The target is a gamma-butyrobetaine hydroxylase-like N-terminal domain-containing protein from Chloroflexota.

Target sequence: MTAPRPKEITLDRTRRMLVVGWQDGHLSEYGWRGLRASCPCAECAGGDENMGRPPDPREFFKTDSPGPRNTLNEVGLVGNYALTLTWGDGHHAGIFNWAFLRGLCPCPQCFPSQSSV

Starting nanobody, numbered sequentially like the target: EVQLVESGGGLVQPGGSLRLSCAASGVTLSIIKMGWFRQAPGKGREFVATHTRIDGGGRTNYADSVKGRFTISRDNAGNSVYLQMNSLRAEDTAVYYCLFRLDASKGLPLYISYWGQGTQVTVSS

Predicted complex (target, then binder):
């Protein structure tokens, strides 16, 4: 049981992606819209009772919708265990711990049941 | 908030020169690597040059296609990186992006990288 830990985090504004290189050598690429749709804060989850919802990589296969809500302006660290993301509409309430973020990875290895929608 | 401000792009004739600048602000962590990448229309983003901080100075690295023509340098006291581009050719036309890699290590290695928003370089007669 090794908790996932990032080695490198890259904010890529040209591709509208957050890229995470993990300590185990894995690479995750997260589209900004999918990250916003996956925000774990109570407001984005639809209530306090939904804040513990599991990560769902299916959000990363939906059509991008550029705009302030889905524009990632800043990445912050919370201690050594999570990220905060600040969006163009000012939203910044979500805390993406490493296990949650790794569970969102949409690559075929991490999410082999990916389907066209 | 970390911000990267690129400047120095423009339109230039073949054989000309341009100097790109990229300045970082809001940086509280050590910057261990600075670099330039470029993306031409219809192509992927390609490596151009990097400067990596090491004991006793820095190490530079260049793509083969720019060696001898481009020079990367950094401000000794500041958070700026430069790319001097000489003998420019049409194939150098691209959006040029700076990259800063910050050391966020806490017991274990952890790095945070930021891309700039890009500056257009056009080499055309």
């Amino acid at each position: 049981m090794t908790a996932p830990r990032p080695k490198e985090i890259t904010l890529d504004r040209t591709r509208r992606m957050l890229v995470v290189g993990w300590q185990d050598g894995h690479l995750s690429e997260y589209g900004w819209r999918g990250l916003r749709a996956s925000c774990p804060c109570a407001e984005c989850a639809g209530g306090d009772e939904n804040m513990g919802r599991p990560p769902d990589p299916r959000e990363f296969f939906k059509t991008d919708s550029p705009g302030p809500r889905n524009t990632l302006n800043e990445v912050g660290l919370v201690g050594n265990y999570a990220l905060t993301l600040t969006w163009g509409d000012g939203h910044h309430a979500g805390i993406f711990n490493w296990a949650f973020l790794r569970g969102l990875c949409p690559c075929p290895q991490c999410f082999p049941s990916q389907s066209s929608v | 908030e970390v911000q990267l401000v690129e400047s120095g792009g423009g339109l230039v004739q073949p054989g000309g020169s341009l100097r790109l600048s990229c300045a970082a602000s809001g940086v509280t962590l050590s910057i261990i690597k600075m670099g330039w990448f470029r993306q031409a229309p219809g192509k992927g983003r390609e490596f151009v040059a990097t400067h990596t901080r090491i004991d006793g100075g820095g190490r530079t690295n260049y793509a083969d296609s720019v060696k001898g023509r481009f020079t990367i340098s950094r401000d000794n006291a500041g958070n700026s990186v430069y790319l001097q581009m000489n003998s420019l050719r049409a194939e150098d036309t691209a959006v040029y992006y700076c990259l800063f890699r910050l050391d966020a290590s806490k017991g274990l290695p952890l790095y945070i990288s930021y891309w700039g928003q890009g500056t257009q370089v056009t080499v055309s007669s």

All structures and binding outcomes here were computed, and none was measured in an assay.

The first variant, P109L+S113T, changed the binder's CDR3 loop. P109 had grazed target P6 and K7, while S113 had hydrogen-bonded to target E8, rested on T10 and paired backbones with I9 and L11. This binder was predicted to fall far short of the starting design, which remained the reference. No reliable pose emerged. Threonine's extra methyl may have crowded the paired backbones, but neither mutation was tested alone.

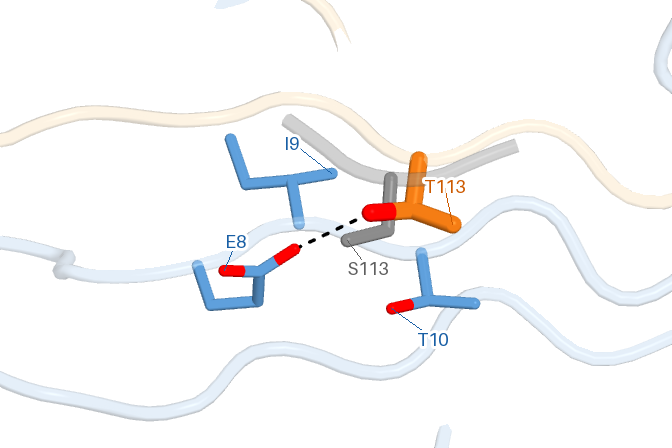
S113T beside target E8, I9 and T10, with the old side chain gray, the new one orange and target residues blue. Only one of the repeated predictions is pictured each time, with dashes for its possible hydrogen bonds; the text counts only contacts that most of the models share.

R101Y+Y111H+S113T+Y114V also altered CDR3. R101 had formed a salt bridge with target E8, Y111 had leaned on E8 and paired backbones with K7 and I9, and Y114 had touched L11. The mutations lowered predicted affinity sharply. The complex could not be modelled confidently, perhaps because so much of the pairing segment changed along with the salt bridge.

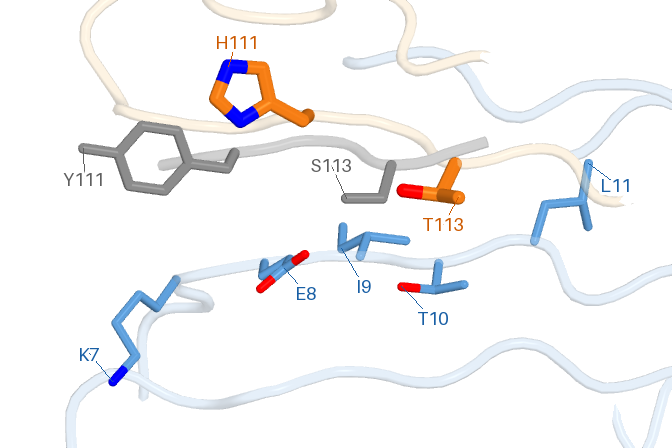
S113T and Y111H with target K7 through L11.

In A104D+P109Y+L110D+Y114L, the best-connected residue replaced was L110, which had nestled against target P6, K7, I9 and L77. A104 had only brushed L77. The computed verdict was strongly detrimental. There was no dependable pose, and putting carboxylates beside hydrophobic groups was a plausible cause, since charges are costly to strip of water.

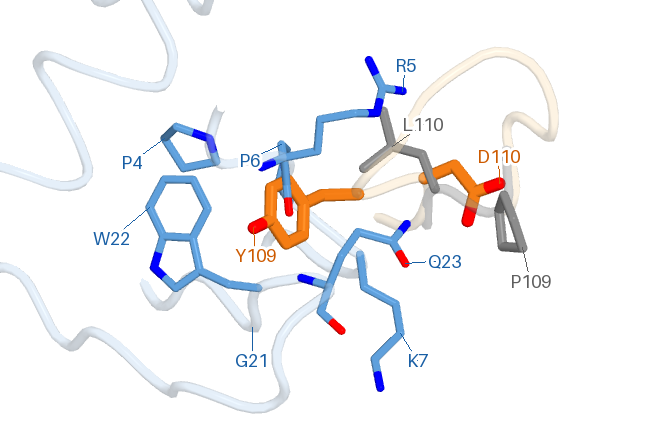
P109Y and L110D, overlaid on the reference pose, near target P4 through K7 and G21 through Q23.

A104W+K106H replaced CDR3 residues at the edge of contact, A104 near target L77 and K106 near G79 and N80. Predicted affinity climbed, and this became the reference. W104 spread across target I9, V75, G76, L77 and L83, whereas H106 made no lasting contact and binder L108 left target R5. The broad indole probably supplied the gain by covering a hydrophobic patch that alanine could scarcely reach.

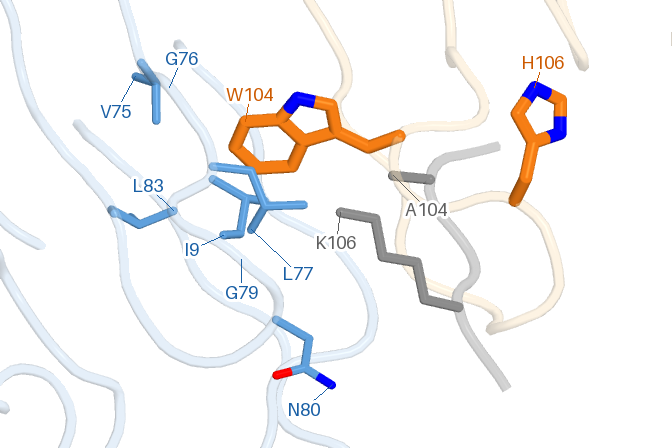
A104W and K106H with target I9, V75, G76, L77, G79, N80 and L83.

L108F+Y114D changed a leucine that now just skimmed target R5 and the tyrosine lying on target L11. The binder was predicted to underperform the reference badly. With no trustworthy pose, the cause was uncertain, though aspartate would be a poor partner for a leucine side chain.

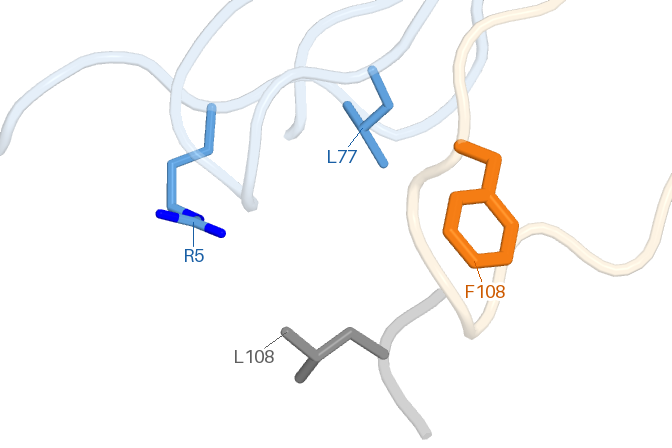
L108F, overlaid on the reference pose, near target R5 and L77.

G107D replaced a CDR3 glycine that had no steady contact with the target. It raised predicted affinity greatly and was carried forward. D107 made no steady contact either, but binder L110 reached target W98, and framework W115 regained a backbone hydrogen bond with target L11. The effect was presumably indirect: glycine is unusually flexible, and replacing it may have settled the loop into a favorable shape.

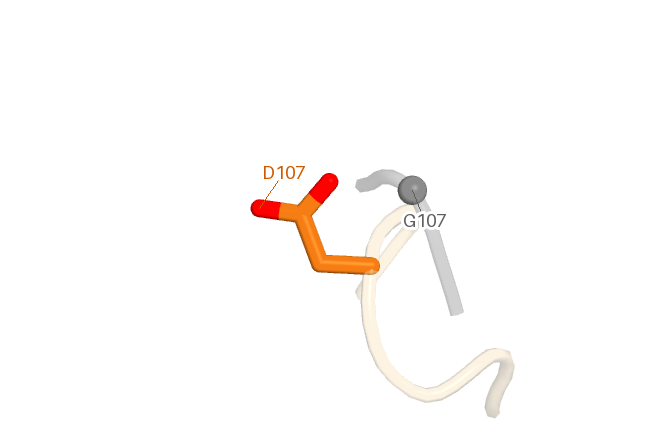
G107D, with no target residue close enough to be drawn.

G58S+S105R paired a noncontacting CDR2 position with a CDR3 serine that grazed target L77. The pair was computed to be essentially inconsequential and was not kept. S58 stayed clear, while R105 lay against L77 and hydrogen-bonded to the backbone of target G79. These contacts did not explain the flat result, although the cost of immobilizing a long side chain might have offset them.

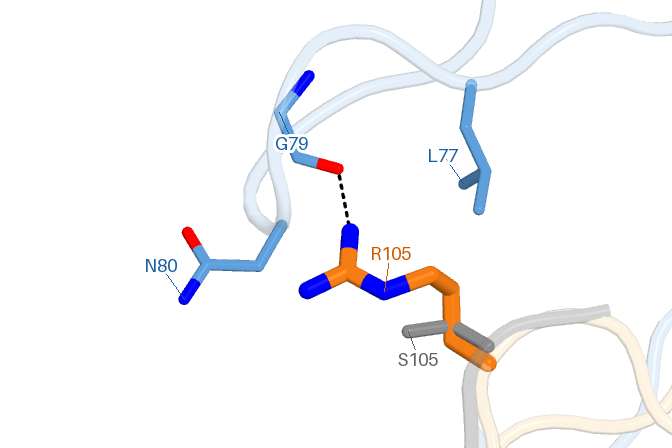
S105R with target L77, G79 and N80.

I32Y+W104L+Y111F+S113N changed a noncontacting CDR1 residue, the tryptophan on the hydrophobic patch and two residues paired with the target strand. Predicted affinity dropped steeply. Backbone pairing survived, and N113 hydrogen-bonded to target E8 and T10, but L104 retained only L77. Binder R45 also lost its salt bridge to target D12, and L110 shifted from L77 to I9. Leucine was probably too small for the patch, though the other mutations may have contributed.

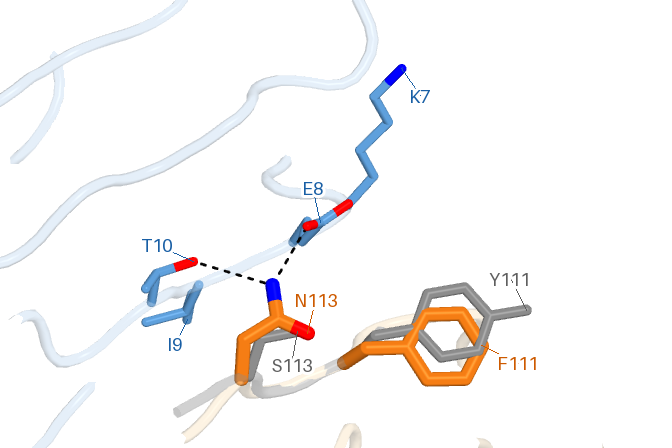
S113N and Y111F with target K7 through T10.

R101S shortened the arginine that formed a salt bridge with target E8. This binder was predicted to underperform the reference. S101 hardly reached E8, binder E1 lost a salt bridge with target R13, and the backbone bond between binder W115 and target L11 disappeared. Arginine's length and charge apparently helped secure the wider interface.

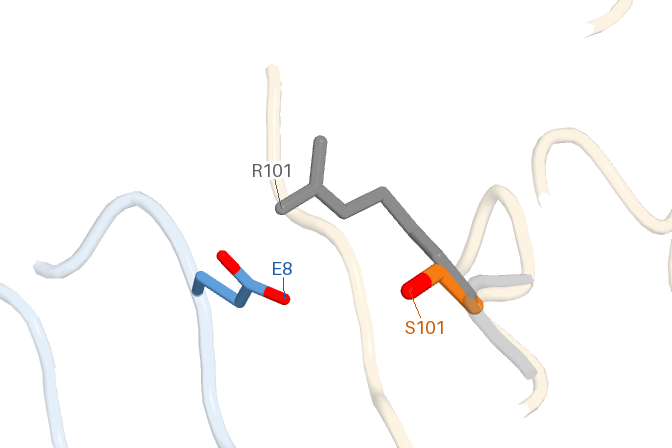
R101S beside target E8.

D103L+S105R+H106K+P109I reworked weakly engaged CDR3 positions. D103 and H106 had lacked steady contacts, S105 had brushed target L77, and P109 had brushed P6, K7 and Q23. The set raised predicted affinity and became the reference. R105 again met target L77 and the G79 backbone, I109 skimmed K7, L103 and K106 stayed clear, and L110 left target W98. Since S105R had brought no gain alongside G58S, a change in loop shape or charge may have mattered, but no mutation could be singled out.

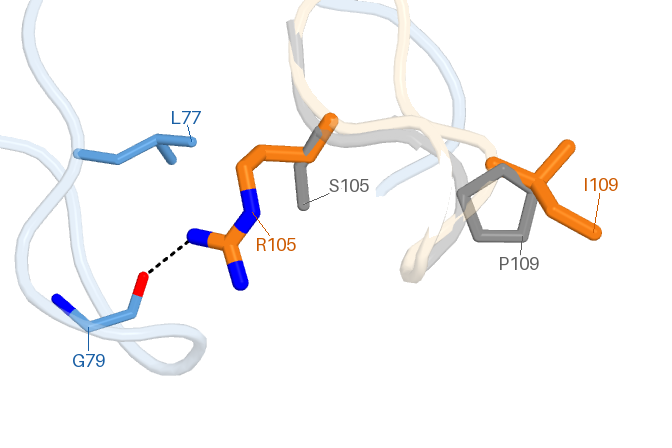
S105R and P109I with target L77 and G79.

W104R+R105S+L108F+Y111F altered the residues on the hydrophobic patch, along with L108, now against target N80, and Y111, against E8. The computed verdict was heavily detrimental. R104 kept only L77, and S105 lost the bond to G79. F111 held its contacts, and F108 added target R5 and W98. Those additions evidently could not compensate, most likely because a charged chain was a poor substitute for the indole.

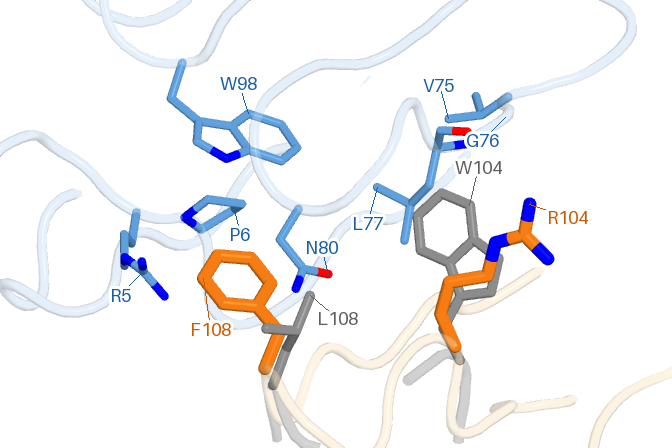
W104R and L108F with target R5, P6, V75 through L77, N80 and W98.

Y111F alone removed the hydroxyl from the ring resting on target E8. Predicted affinity was roughly preserved, and the reference stayed unchanged. F111 kept both that contact and the backbone bonds with target K7 and I9. The hydroxyl therefore seemed dispensable, and this mutation was an unlikely culprit in the earlier combinations.

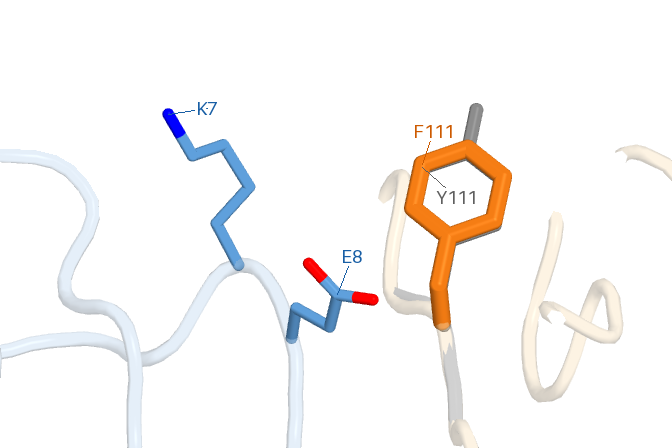
Y111F with target K7 and E8.

W104Y put a smaller aromatic in place of the tryptophan spanning target I9, V75, G76, L77 and L83. The binder was predicted to fall well below the reference. Y104 hydrogen-bonded to the backbone of V75 and L77 but packed against L77 alone. This isolated mutation suggested that broad nonpolar coverage mattered more here than added hydrogen bonds, consistent with the leucine and arginine variants.

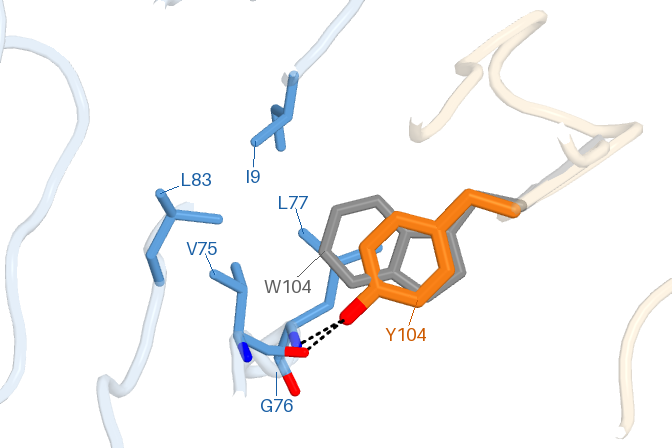
W104Y with target I9, V75, G76, L77 and L83.

L103P+S113N changed a noncontacting leucine and the serine bonded to target E8. It lowered predicted affinity severely. N113 kept the backbone pairing and both touched and hydrogen-bonded to target E8 and T10, while binder Y111 slipped off E8. The contacts did not readily explain so large a loss. Proline may have distorted the loop beside W104, or asparagine may have been too bulky.

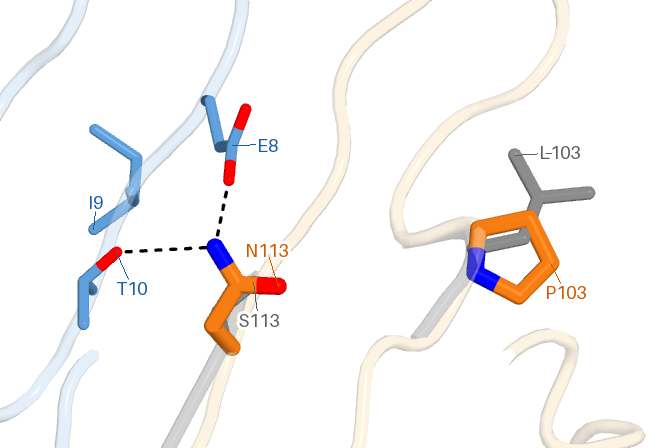
S113N and L103P with target E8, I9 and T10.

R105Y replaced the arginine lying on target L77 and bonded to the G79 backbone. The computed verdict was markedly detrimental, and no convincing pose remained. Serine had served here without that hydrogen bond, so a poor fit for the rigid ring seemed likelier than the missing bond as the cause.

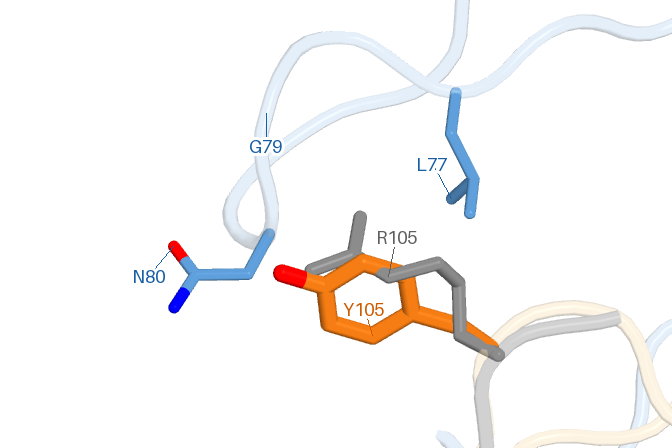
R105Y with target L77, G79 and N80.

L110F+S113K enlarged the leucine against target P6, K7 and L77 and the serine beside E8 and T10. Predicted affinity plunged. The binder could not be placed reliably. Although lysine might in principle pair with E8, either larger side chain could have pushed the backbones apart.

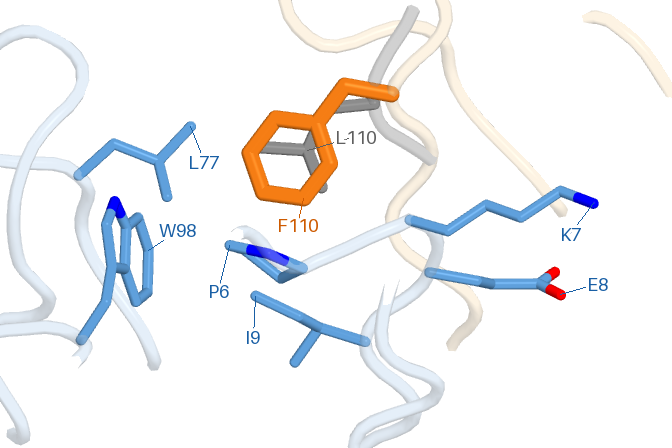
L110F with target P6 through I9, L77 and W98.

L29G+W104Y+L108F+S113N changed a noncontacting CDR1 leucine and the residues meeting the target's hydrophobic patch, N80 and E8. This binder was predicted to trail the reference by a wide margin, and it had no credible pose. W104Y had been very damaging alone and could have accounted for the loss, leaving the other mutations unresolved.

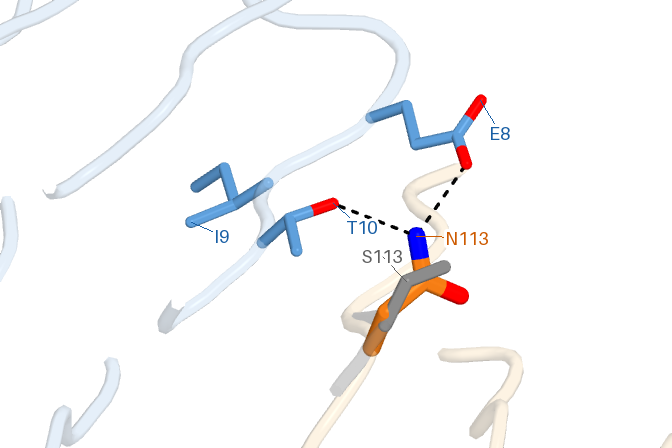
S113N with target E8, I9 and T10.

The best design thus carried D103L+A104W+S105R+G107D+P109I, with position 106 restored to lysine. It had a confidently modelled interface and was predicted to bind far better than the starting nanobody.

Final sequence: EVQLVESGGGLVQPGGSLRLSCAASGVTLSIIKMGWFRQAPGKGREFVATHTRIDGGGRTNYADSVKGRFTISRDNAGNSVYLQMNSLRAEDTAVYYCLFRLLWRKDLILYISYWGQGTQVTVSS

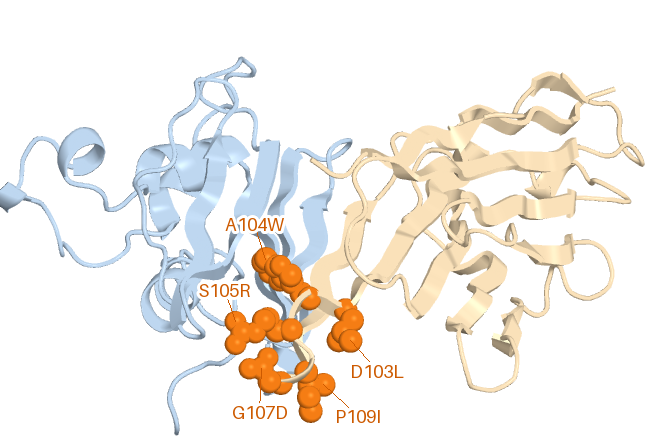
The final complex, with the target pale blue, the binder pale orange and side chains differing from the start as orange spheres.

The predictions favored a binder that paired its backbone at 111, 113 and 115 with target K7, I9 and L11, and covered the patch around target L77 with tryptophan at 104. They favored arginine at 101 for target E8 and aspartate over glycine at 107. Position 111 accepted tyrosine or phenylalanine, and 105 accepted arginine or serine. Framework R45 and Y97 supported the interface at target D12 and T14.

The clearest things to avoid were tyrosine at 104 or 105 and serine at 101. Every replacement of L108, L110, S113 or Y114 also fared poorly, though always in combination, so leucines at 108 and 110, a small serine at 113 and tyrosine at 114 remained the safest predicted choices.